# Reading the interface between a minibinder and a DUF4440 protein

Target, a bacterial DUF4440 domain-containing protein: MNNDLNLVMLLERELLHPTTRANKQRIHALLSDDFQEVGASGQAFGKETVLAALPNESETTFSVHEMQAQQLSSDVILVTYRLEKHHAETMANSLRSSLWVRGSEHWKMRYHQGTLIR

Starting binder, 82 residues: NIEDLTEEELKEIIREQIKILEELKDAFKQRRKQFEKLIKILKEALNAEDIKKAYKGFQKEFERVVKEYMKFDKFSFRSPDV

Backbone model:
């Protein structure tokens, strides 16, 4: 039985939780040093940009749907889900993919990508 | 595979999982009791006479908790109400 899939899915959900998103030290611990994200606009950015941007998020609500995790190797897990992001009076619906990698003692997110859908 | 692990290898996995669950417990305050129960089961497994049997008991309970948790699809954050 592989508890790692369940742990990583909970860690993915934690990254969406406002307490964690407001906590730079916690975000730093959950992202690998070489973390990279491609946003729905097609912009690529790294860990430093994410850490700088998160304190400016306000009035944002996330709804997570259809989250799944797949073990790709002993040290790599793929997480996928659909995310509804509500900010002010706008809503964005996207498909999300994350790669989590096992470091020496802890799972860390190595890659995240969002793709807007209608 | 649990059956392929030595007792010490499984104890190291359990210690890592306790650490991760402690962090999740602090992040998800509304679900504190669920994480506390899971952590207690793992801590007891470290001292169990049959550690592999105790760990399989944890796996069953963890699967149940995750299924219940996945029924909640929404997180919300509102400033300035934080």
């Amino acid at each position: 039985m592989n508890n790692d899939l369940n742990l990583v899915m909970l860690l993915e959900r934690e990254l969406l939780h406002p307490t964690t998103r407001a906590n730079k030290q916690r975000i730093h611990a959950l992202l690998s040093d070489d973390f990279q994200e491609v946003g729905a606009s097609g912009q690529a950015f790294g860990k430093e940009t994410v850490l700088a941007a998160l304190p400016n998020e306000s009035e944002t609500t996330f709804s997570v749907h259809e989250m799944q995790a797949q073990q790709l190797s002993s040290d790599v897990i793929l997480v996928t889900y659909r995310l509804e992001k509500h900010h002010a009076e706008t809503m964005a619906n996207s498909l999300r993919s994350s790669l989590w990698v096992r470091g020496s003692e802890h799972w860390k997110m190595r890659y995240h990508q969002g793709t807007l859908i209608r | 595979n649990i059956e392929d692990l030595t007792e010490e290898e499984l104890k190291e996995i359990i210690r890592e999982q306790i650490k991760i669950l402690e962090e999740l417990k602090d992040a998800f305050k509304q679900r504190r009791k669920q994480f506390e129960k899971l952590i207690k089961i793992l801590k007891e497994a470290l001292n169990a006479e049959d550690i592999k049997k105790a760990y399989k008991g944890f796996q069953k309970e963890f699967e149940r908790v995750v299924k219940e948790y996945m029924k909640f699809d929404k997180f919300s954050f509102r400033s300035p109400d934080v």

The site centered on a target helix carrying Leu7, Leu10 and Leu11, followed by the charged Arg13 and Glu14. The binder laid its first and third helices against this surface, while a short strand ran beside target Phe62. All structures here were computed, and so was every verdict on whether a change helped, hurt or left binding alone; nothing was measured.

## The binder's helices and adjoining loop

Trial 1 made the change Phe72→Tyr, which was predicted to boost binding. Neither ring held a steady contact with the target from this spot in the third helix, so the contacts did not explain the gain. Tyr72 entered the working design, the best so far and the basis for the next trial.

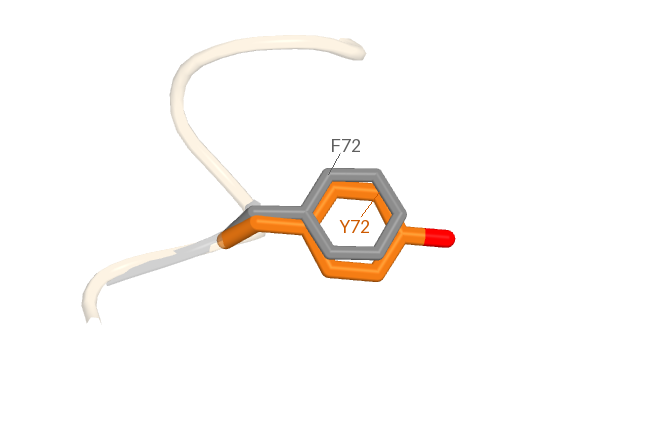
Phe72→Tyr, with the old side chain gray and the new one orange; target residues, blue in these close-ups, are too distant to appear here. Only one of the repeated predictions is pictured each time, with dashes for its possible hydrogen bonds; a bond that most other predictions lack is treated as absent in the text.

Trial 2, Glu16→Lys + Phe28→His + Tyr69→Trp, scored far below the working design, and the model could not place the binder reliably. Binder Glu16 had formed a salt bridge with target Arg102, loop residue Phe28 had rested on target Arg13, Glu14 and His17, and Tyr69 had covered target Leu10 and Arg13. The charge reversal or either new ring could have been responsible.

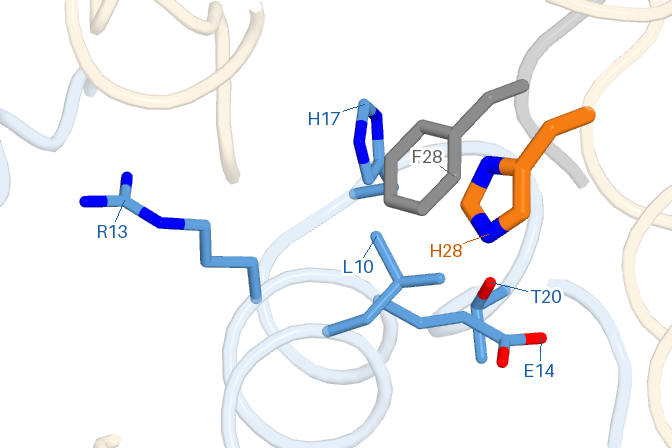
Phe28→His with target Leu10, Arg13, Glu14 and His17.

In trial 3, Glu23→His made binding far less likely, by the model, and left no dependable pose. From the first helix, Glu23 had made a salt bridge with target Arg26 and a hydrogen bond to target His106. Histidine lacks the negative charge, which probably mattered here.

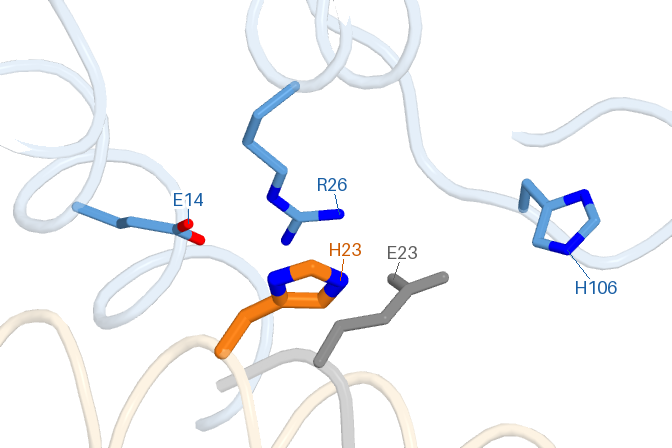
Glu23→His with target Glu14, Arg26 and His106.

## The strand and the central helix contacts

Glu16→Gln + Lys74→Arg + Phe77→Gln, trial 4, was predicted to diminish binding. Gln16 gave up the salt bridge to target Arg102, and Arg74 lost lysine's faint contacts. In the strand, Phe77 had leaned on target Pro18 and Arg21 and shared a backbone hydrogen bond with Thr60, whereas Gln77 only grazed target Phe62. Losing that aromatic contact was a plausible cause, though untested alone.

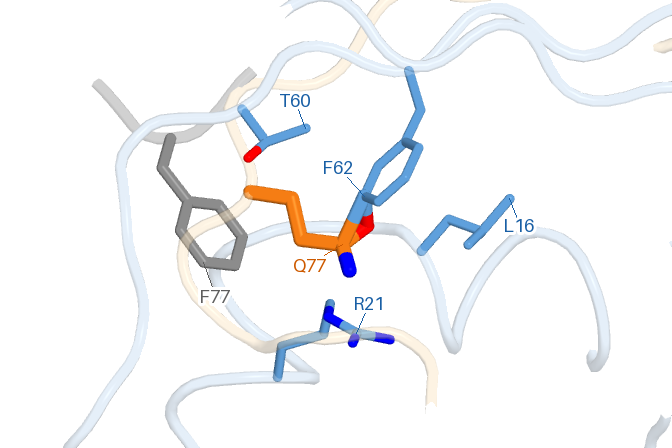
Phe77→Gln near target Arg21, Thr60 and Phe62, with the old binder laid onto the new pose.

Trial 5 tested Phe28→Ile alone, and it scored far below the working design, with no trustworthy placement. Isoleucine is hydrophobic too, but its branched shape may have fitted poorly where the flat ring had lain across target Arg13, Glu14 and His17.

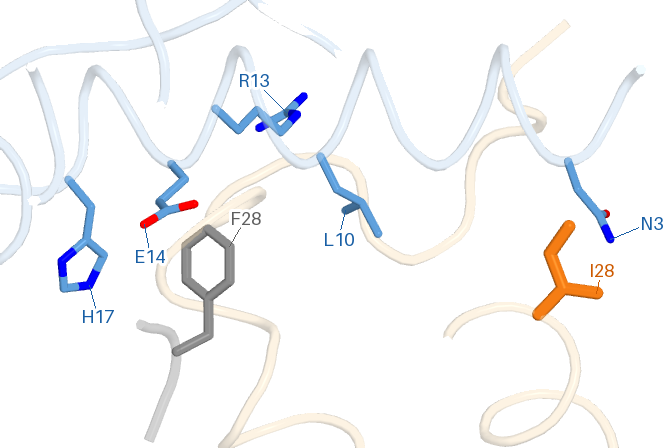
Phe28→Ile near target Arg13, Glu14 and His17, with the variant laid onto the earlier pose.

With Gln17→His + Leu24→Phe + Phe28→Met in trial 6, the binder was far less likely to bind, by the model, and its position was uncertain. Binder Gln17 had touched target Leu7, and Leu24 had nestled against target Leu10, Leu11 and Glu14. Together with Phe28 they spanned much of the target helix, and the damage could not be assigned to one change.

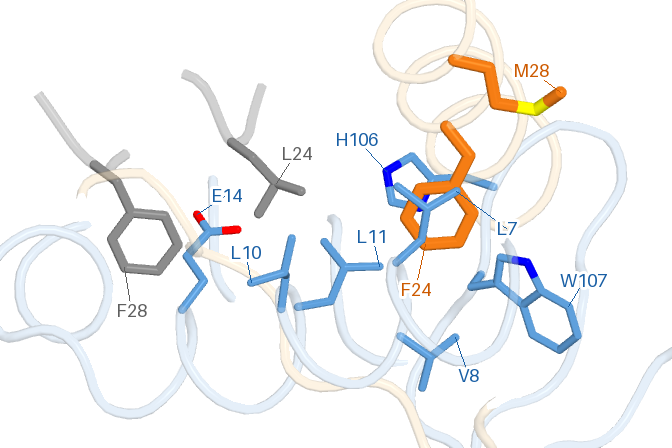
Leu24→Phe + Phe28→Met near target Leu10, Leu11 and Glu14, with the variant laid onto the earlier pose.

Trial 7, Asn1→Met + Asp73→Ser + Phe75→Lys, was predicted to diminish binding sharply and gave no credible pose. Binder Asn1 had hardly reached the target. Asp73, however, had paired with target Arg13, and Phe75 had lain against target His17 while bonding to the backbone of target Phe62. Removing an acid and adding a base near that arginine may have been unfavorable.

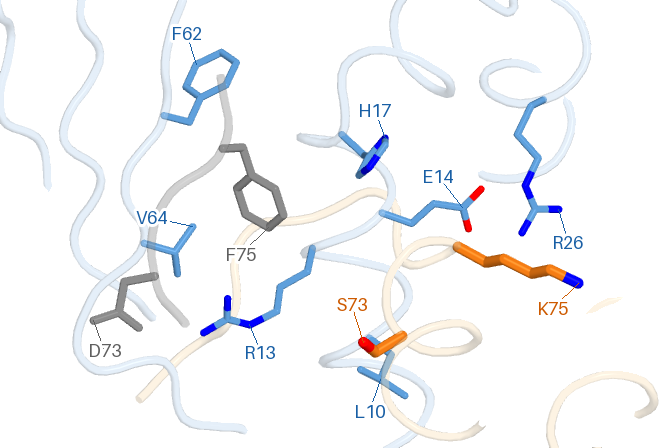
Asp73→Ser + Phe75→Lys near target Arg13, His17 and Phe62, with the variant laid onto the earlier pose.

Glu16→Ile + Ser76→Ile + Pro80→Gly, trial 8, scored above the working design, and all three were carried forward. Ile76 settled against target Thr61, which serine had only brushed. Isoleucine also suits strands, so this change may have helped, although it was not isolated. Position 80 made no steady contact before or after. Ile16 gave up the salt bridge to target Arg102, showing that this pair was dispensable in this combination.

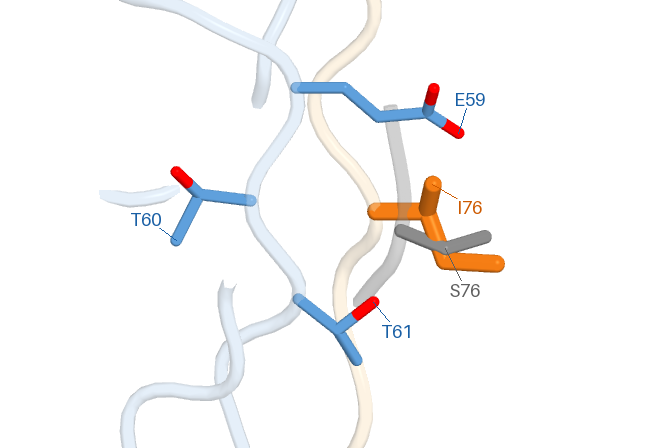
Ser76→Ile with target Glu59, Thr60 and Thr61.

## Around the target helix and its flanks

Trial 9 combined Glu12→Lys + Glu63→Gln + Val66→Thr and was predicted to diminish binding greatly. Binder position 12 stayed clear of the target. In the third helix, Gln63 lost the hydrogen bond that glutamate had made to target Asn6, while Thr66 touched Asn6 as valine had. These modest differences did not account well for so large a drop.

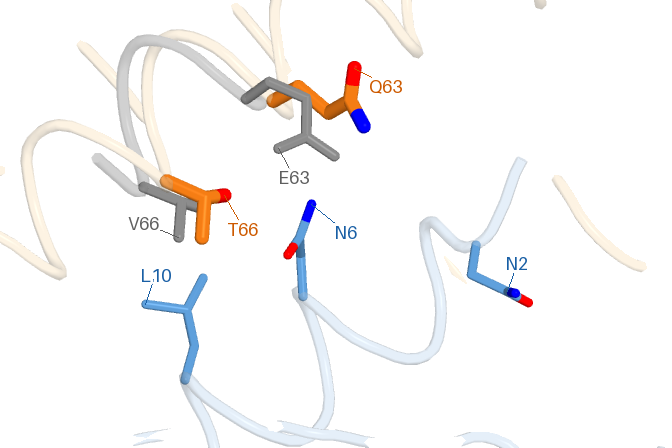
Glu63→Gln + Val66→Thr with target Asn2, Asn6 and Leu10.

Leu24→Phe returned by itself in trial 10 and scored far below the working design, without a reliable pose. Leucine had fitted against target Leu10 and Leu11, where the larger, rigid ring probably lacked room. This change alone might therefore have sufficed to spoil trial 6.

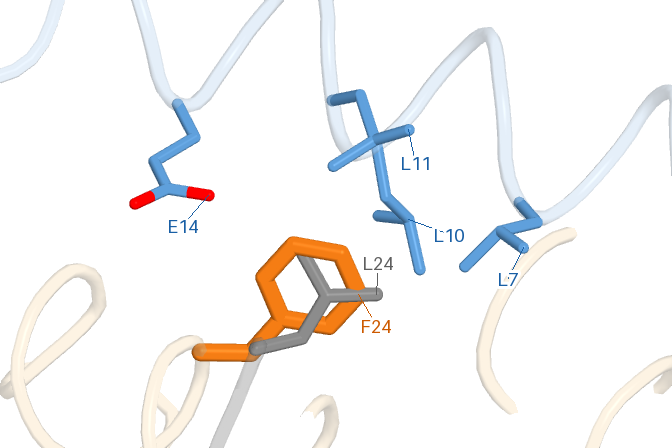
Leu24→Phe with target Leu7, Leu10, Leu11 and Glu14.

In trial 11, Lys74→Asn left predicted binding about the same and was not kept. The loop lysine had skimmed target Phe62 and Ser63, and asparagine skimmed Arg13 and Phe62, consistent with a peripheral position. The hydrogen bond from binder Glu63 to target Asn6 also disappeared, at no evident cost.

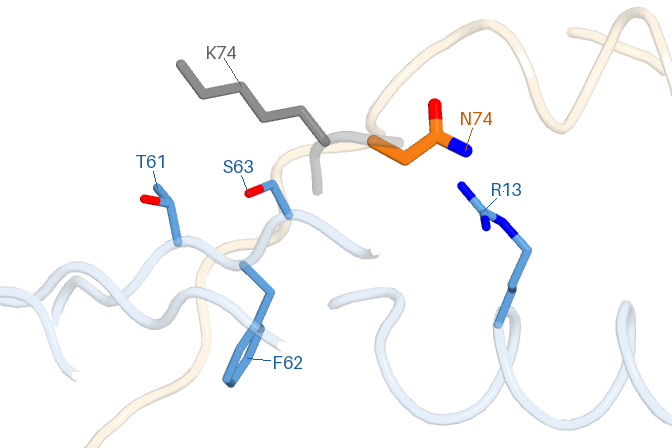
Lys74→Asn with target Arg13, Thr61, Phe62 and Ser63.

By the model, trial 12, Leu5→Gln + Glu23→Asp + Gln59→Glu, was far less likely to bind, and no convincing pose emerged. Binder Leu5 and Gln59 had made only glancing contact with target Met1 and Asn3, respectively. Asp23 kept the negative charge but may have been too short to engage target Arg26 and His106, though the other changes could have contributed.

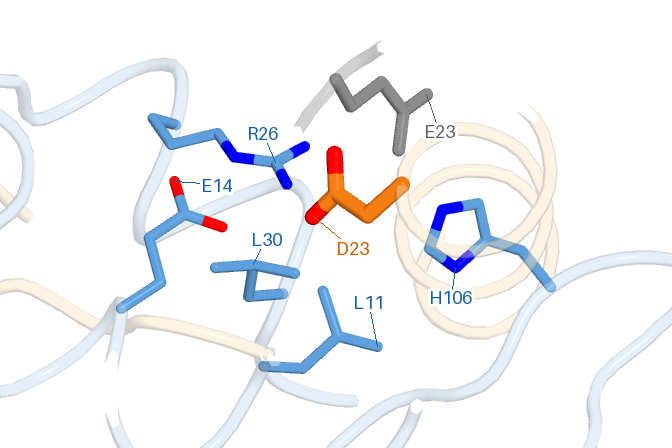
Glu23→Asp near target Arg26 and His106, with the variant laid onto the earlier pose.

Trial 13, Ile20→Tyr + Lys74→Asn + Phe75→Lys, scored far below the working design. Tyr20 retained isoleucine's contacts with target Leu7, Leu11 and His106 and added a hydrogen bond to the backbone of Trp107, while Asn74 bonded to the backbone of target Val64. But the binder shifted: its Gln17 and Leu21 left target Leu7, and Glu23 lost its bond to target His106. Lys75 also lacked phenylalanine's contacts with target Arg13 and His17 and its backbone bond to target Phe62. Since Asn74 alone had been neutral, Tyr20 and Lys75 were the likelier causes.

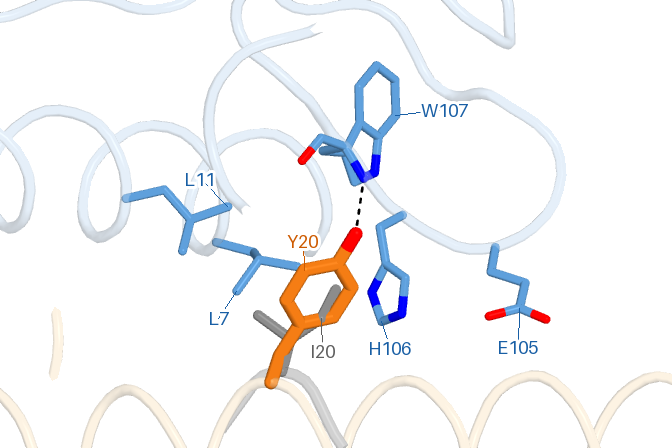
Ile20→Tyr with target Leu7, Leu11, His106 and Trp107.

Ile13→Arg + Phe28→Asn + Met70→Phe, trial 14, scored about level with the working design and was not adopted. The new binder arginine formed a salt bridge with target Asp4 but sat near the like-charged Arg102. Asn28 kept only a faint touch on target His17. Phe70 traded methionine's packing against target Met9 and Arg13 for Leu10 and a backbone hydrogen bond to Arg13, and binder Glu63 lost its bond to target Asn6. Gains may have offset losses; in this company, at least, Phe28 was replaceable.

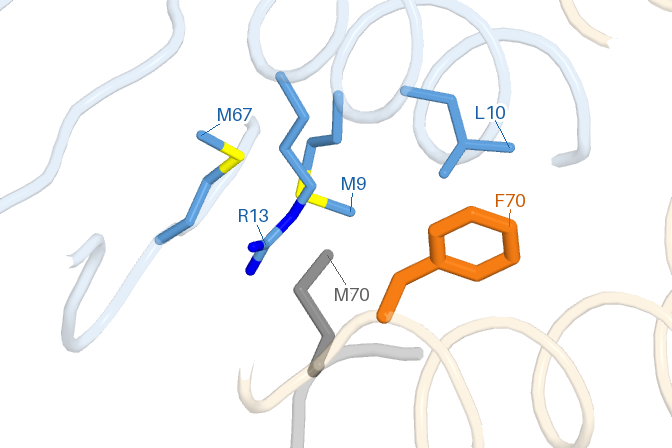
Met70→Phe with target Met9, Leu10, Arg13 and Met67.

## The ends of the interface

Trial 15 made the change Glu63→Asp, which was predicted to boost binding and joined the working design. Aspartate preserved the hydrogen bond to target Asn6, and binder Gln17 gained one to target Asp4. The shorter acid may have seated the helices slightly differently against the start of the target helix.

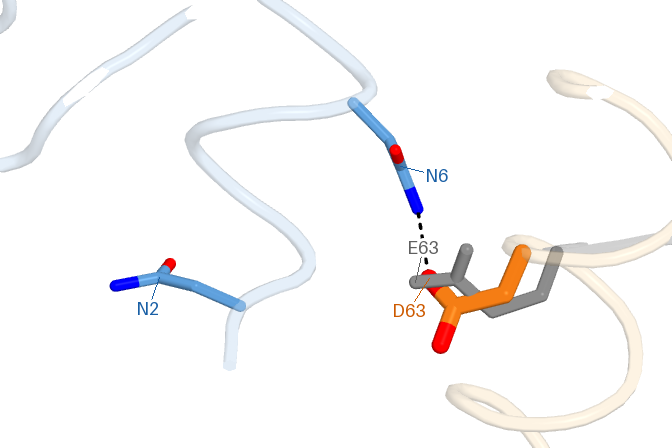
Glu63→Asp with target Asn2 and Asn6.

Val82→Gln, at the binder's C-terminus in trial 16, made binding far less likely, by the model. Neither residue touched the target steadily, yet the pose moved. Binder Gln17 lost its bond to target Asp4, and the salt bridges from Lys19 to target Glu105 and Asp73 to target Arg13 broke. Local contacts offered no explanation for this distant effect.

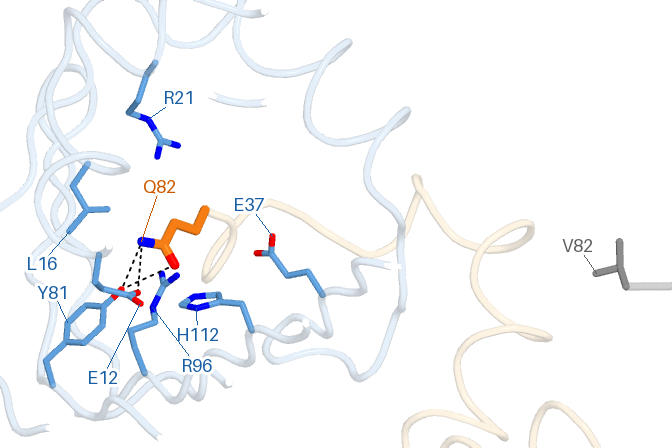
Val82→Gln with target Leu16, Arg21 and Tyr81, the old binder laid onto the new pose.

Trial 17 repeated Glu23→His on the updated working design and scored far below it. This time a pose was obtained: histidine still touched target Arg26, but without the salt bridge or the hydrogen bond to His106. Binder Leu24 gained contact with target Glu14, while Gln17, Lys19 and Ile20 lost their links to target Asp4, Glu105 and Leu11, respectively. Proximity to the arginine apparently could not substitute for charge pairing.

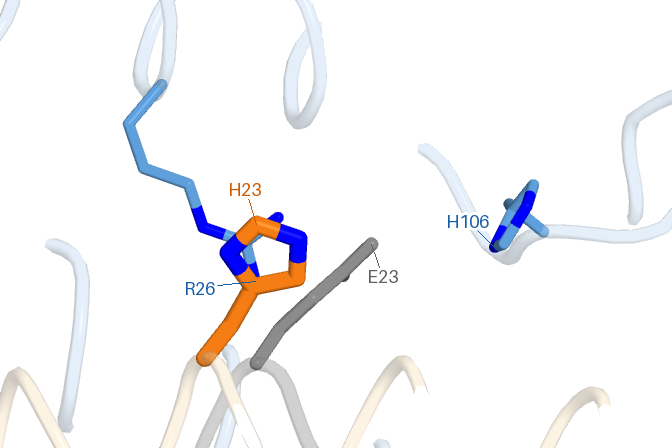
Glu23→His with target Arg26 and His106.

## The whole interface

The best design overall came from trial 15 and carried Glu16→Ile + Glu63→Asp + Phe72→Tyr + Ser76→Ile + Pro80→Gly. It scored far above the starting binder, and its interface was predicted with confidence.

Final sequence: NIEDLTEEELKEIIRIQIKILEELKDAFKQRRKQFEKLIKILKEALNAEDIKKAYKGFQKEFDRVVKEYMKYDKFIFRSGDV

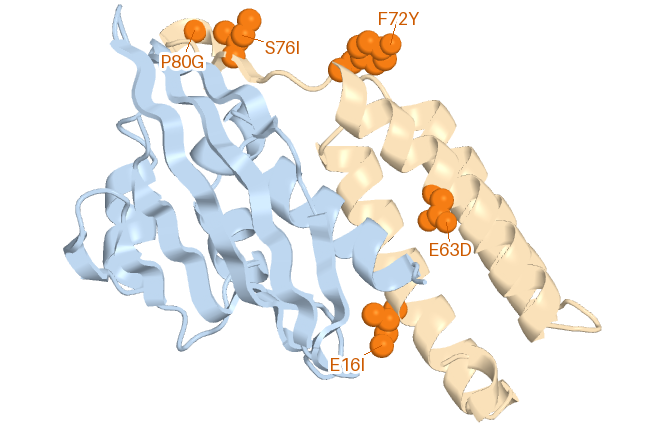
The final complex, with the target pale blue, the binder pale orange and side chains that differ from the start as orange spheres.

The predictions favored a hydrophobic center, with binder Ile20, Leu21, Leu24, Phe62 and Tyr69 covering target Leu7, Leu10 and Leu11. Around it they favored glutamate at binder position 23 for target Arg26 and His106, and aspartate at 63 for target Asn6. The best design also retained Asp73 and Phe75 against target Arg13, Phe77 against target Pro18, and Phe28 across target Arg13, Glu14 and His17, although the need for each was less firmly established.

They disfavored histidine at binder position 23, phenylalanine at 24, isoleucine at 28 and, for unclear reasons, glutamine at 82. Aspartate at 23, tyrosine at 20, lysine at 75 and glutamine at 77 were suspect only as members of combinations. Overall, the model preferred close-fitting hydrophobic side chains in the center and acids of suitable length at the rim.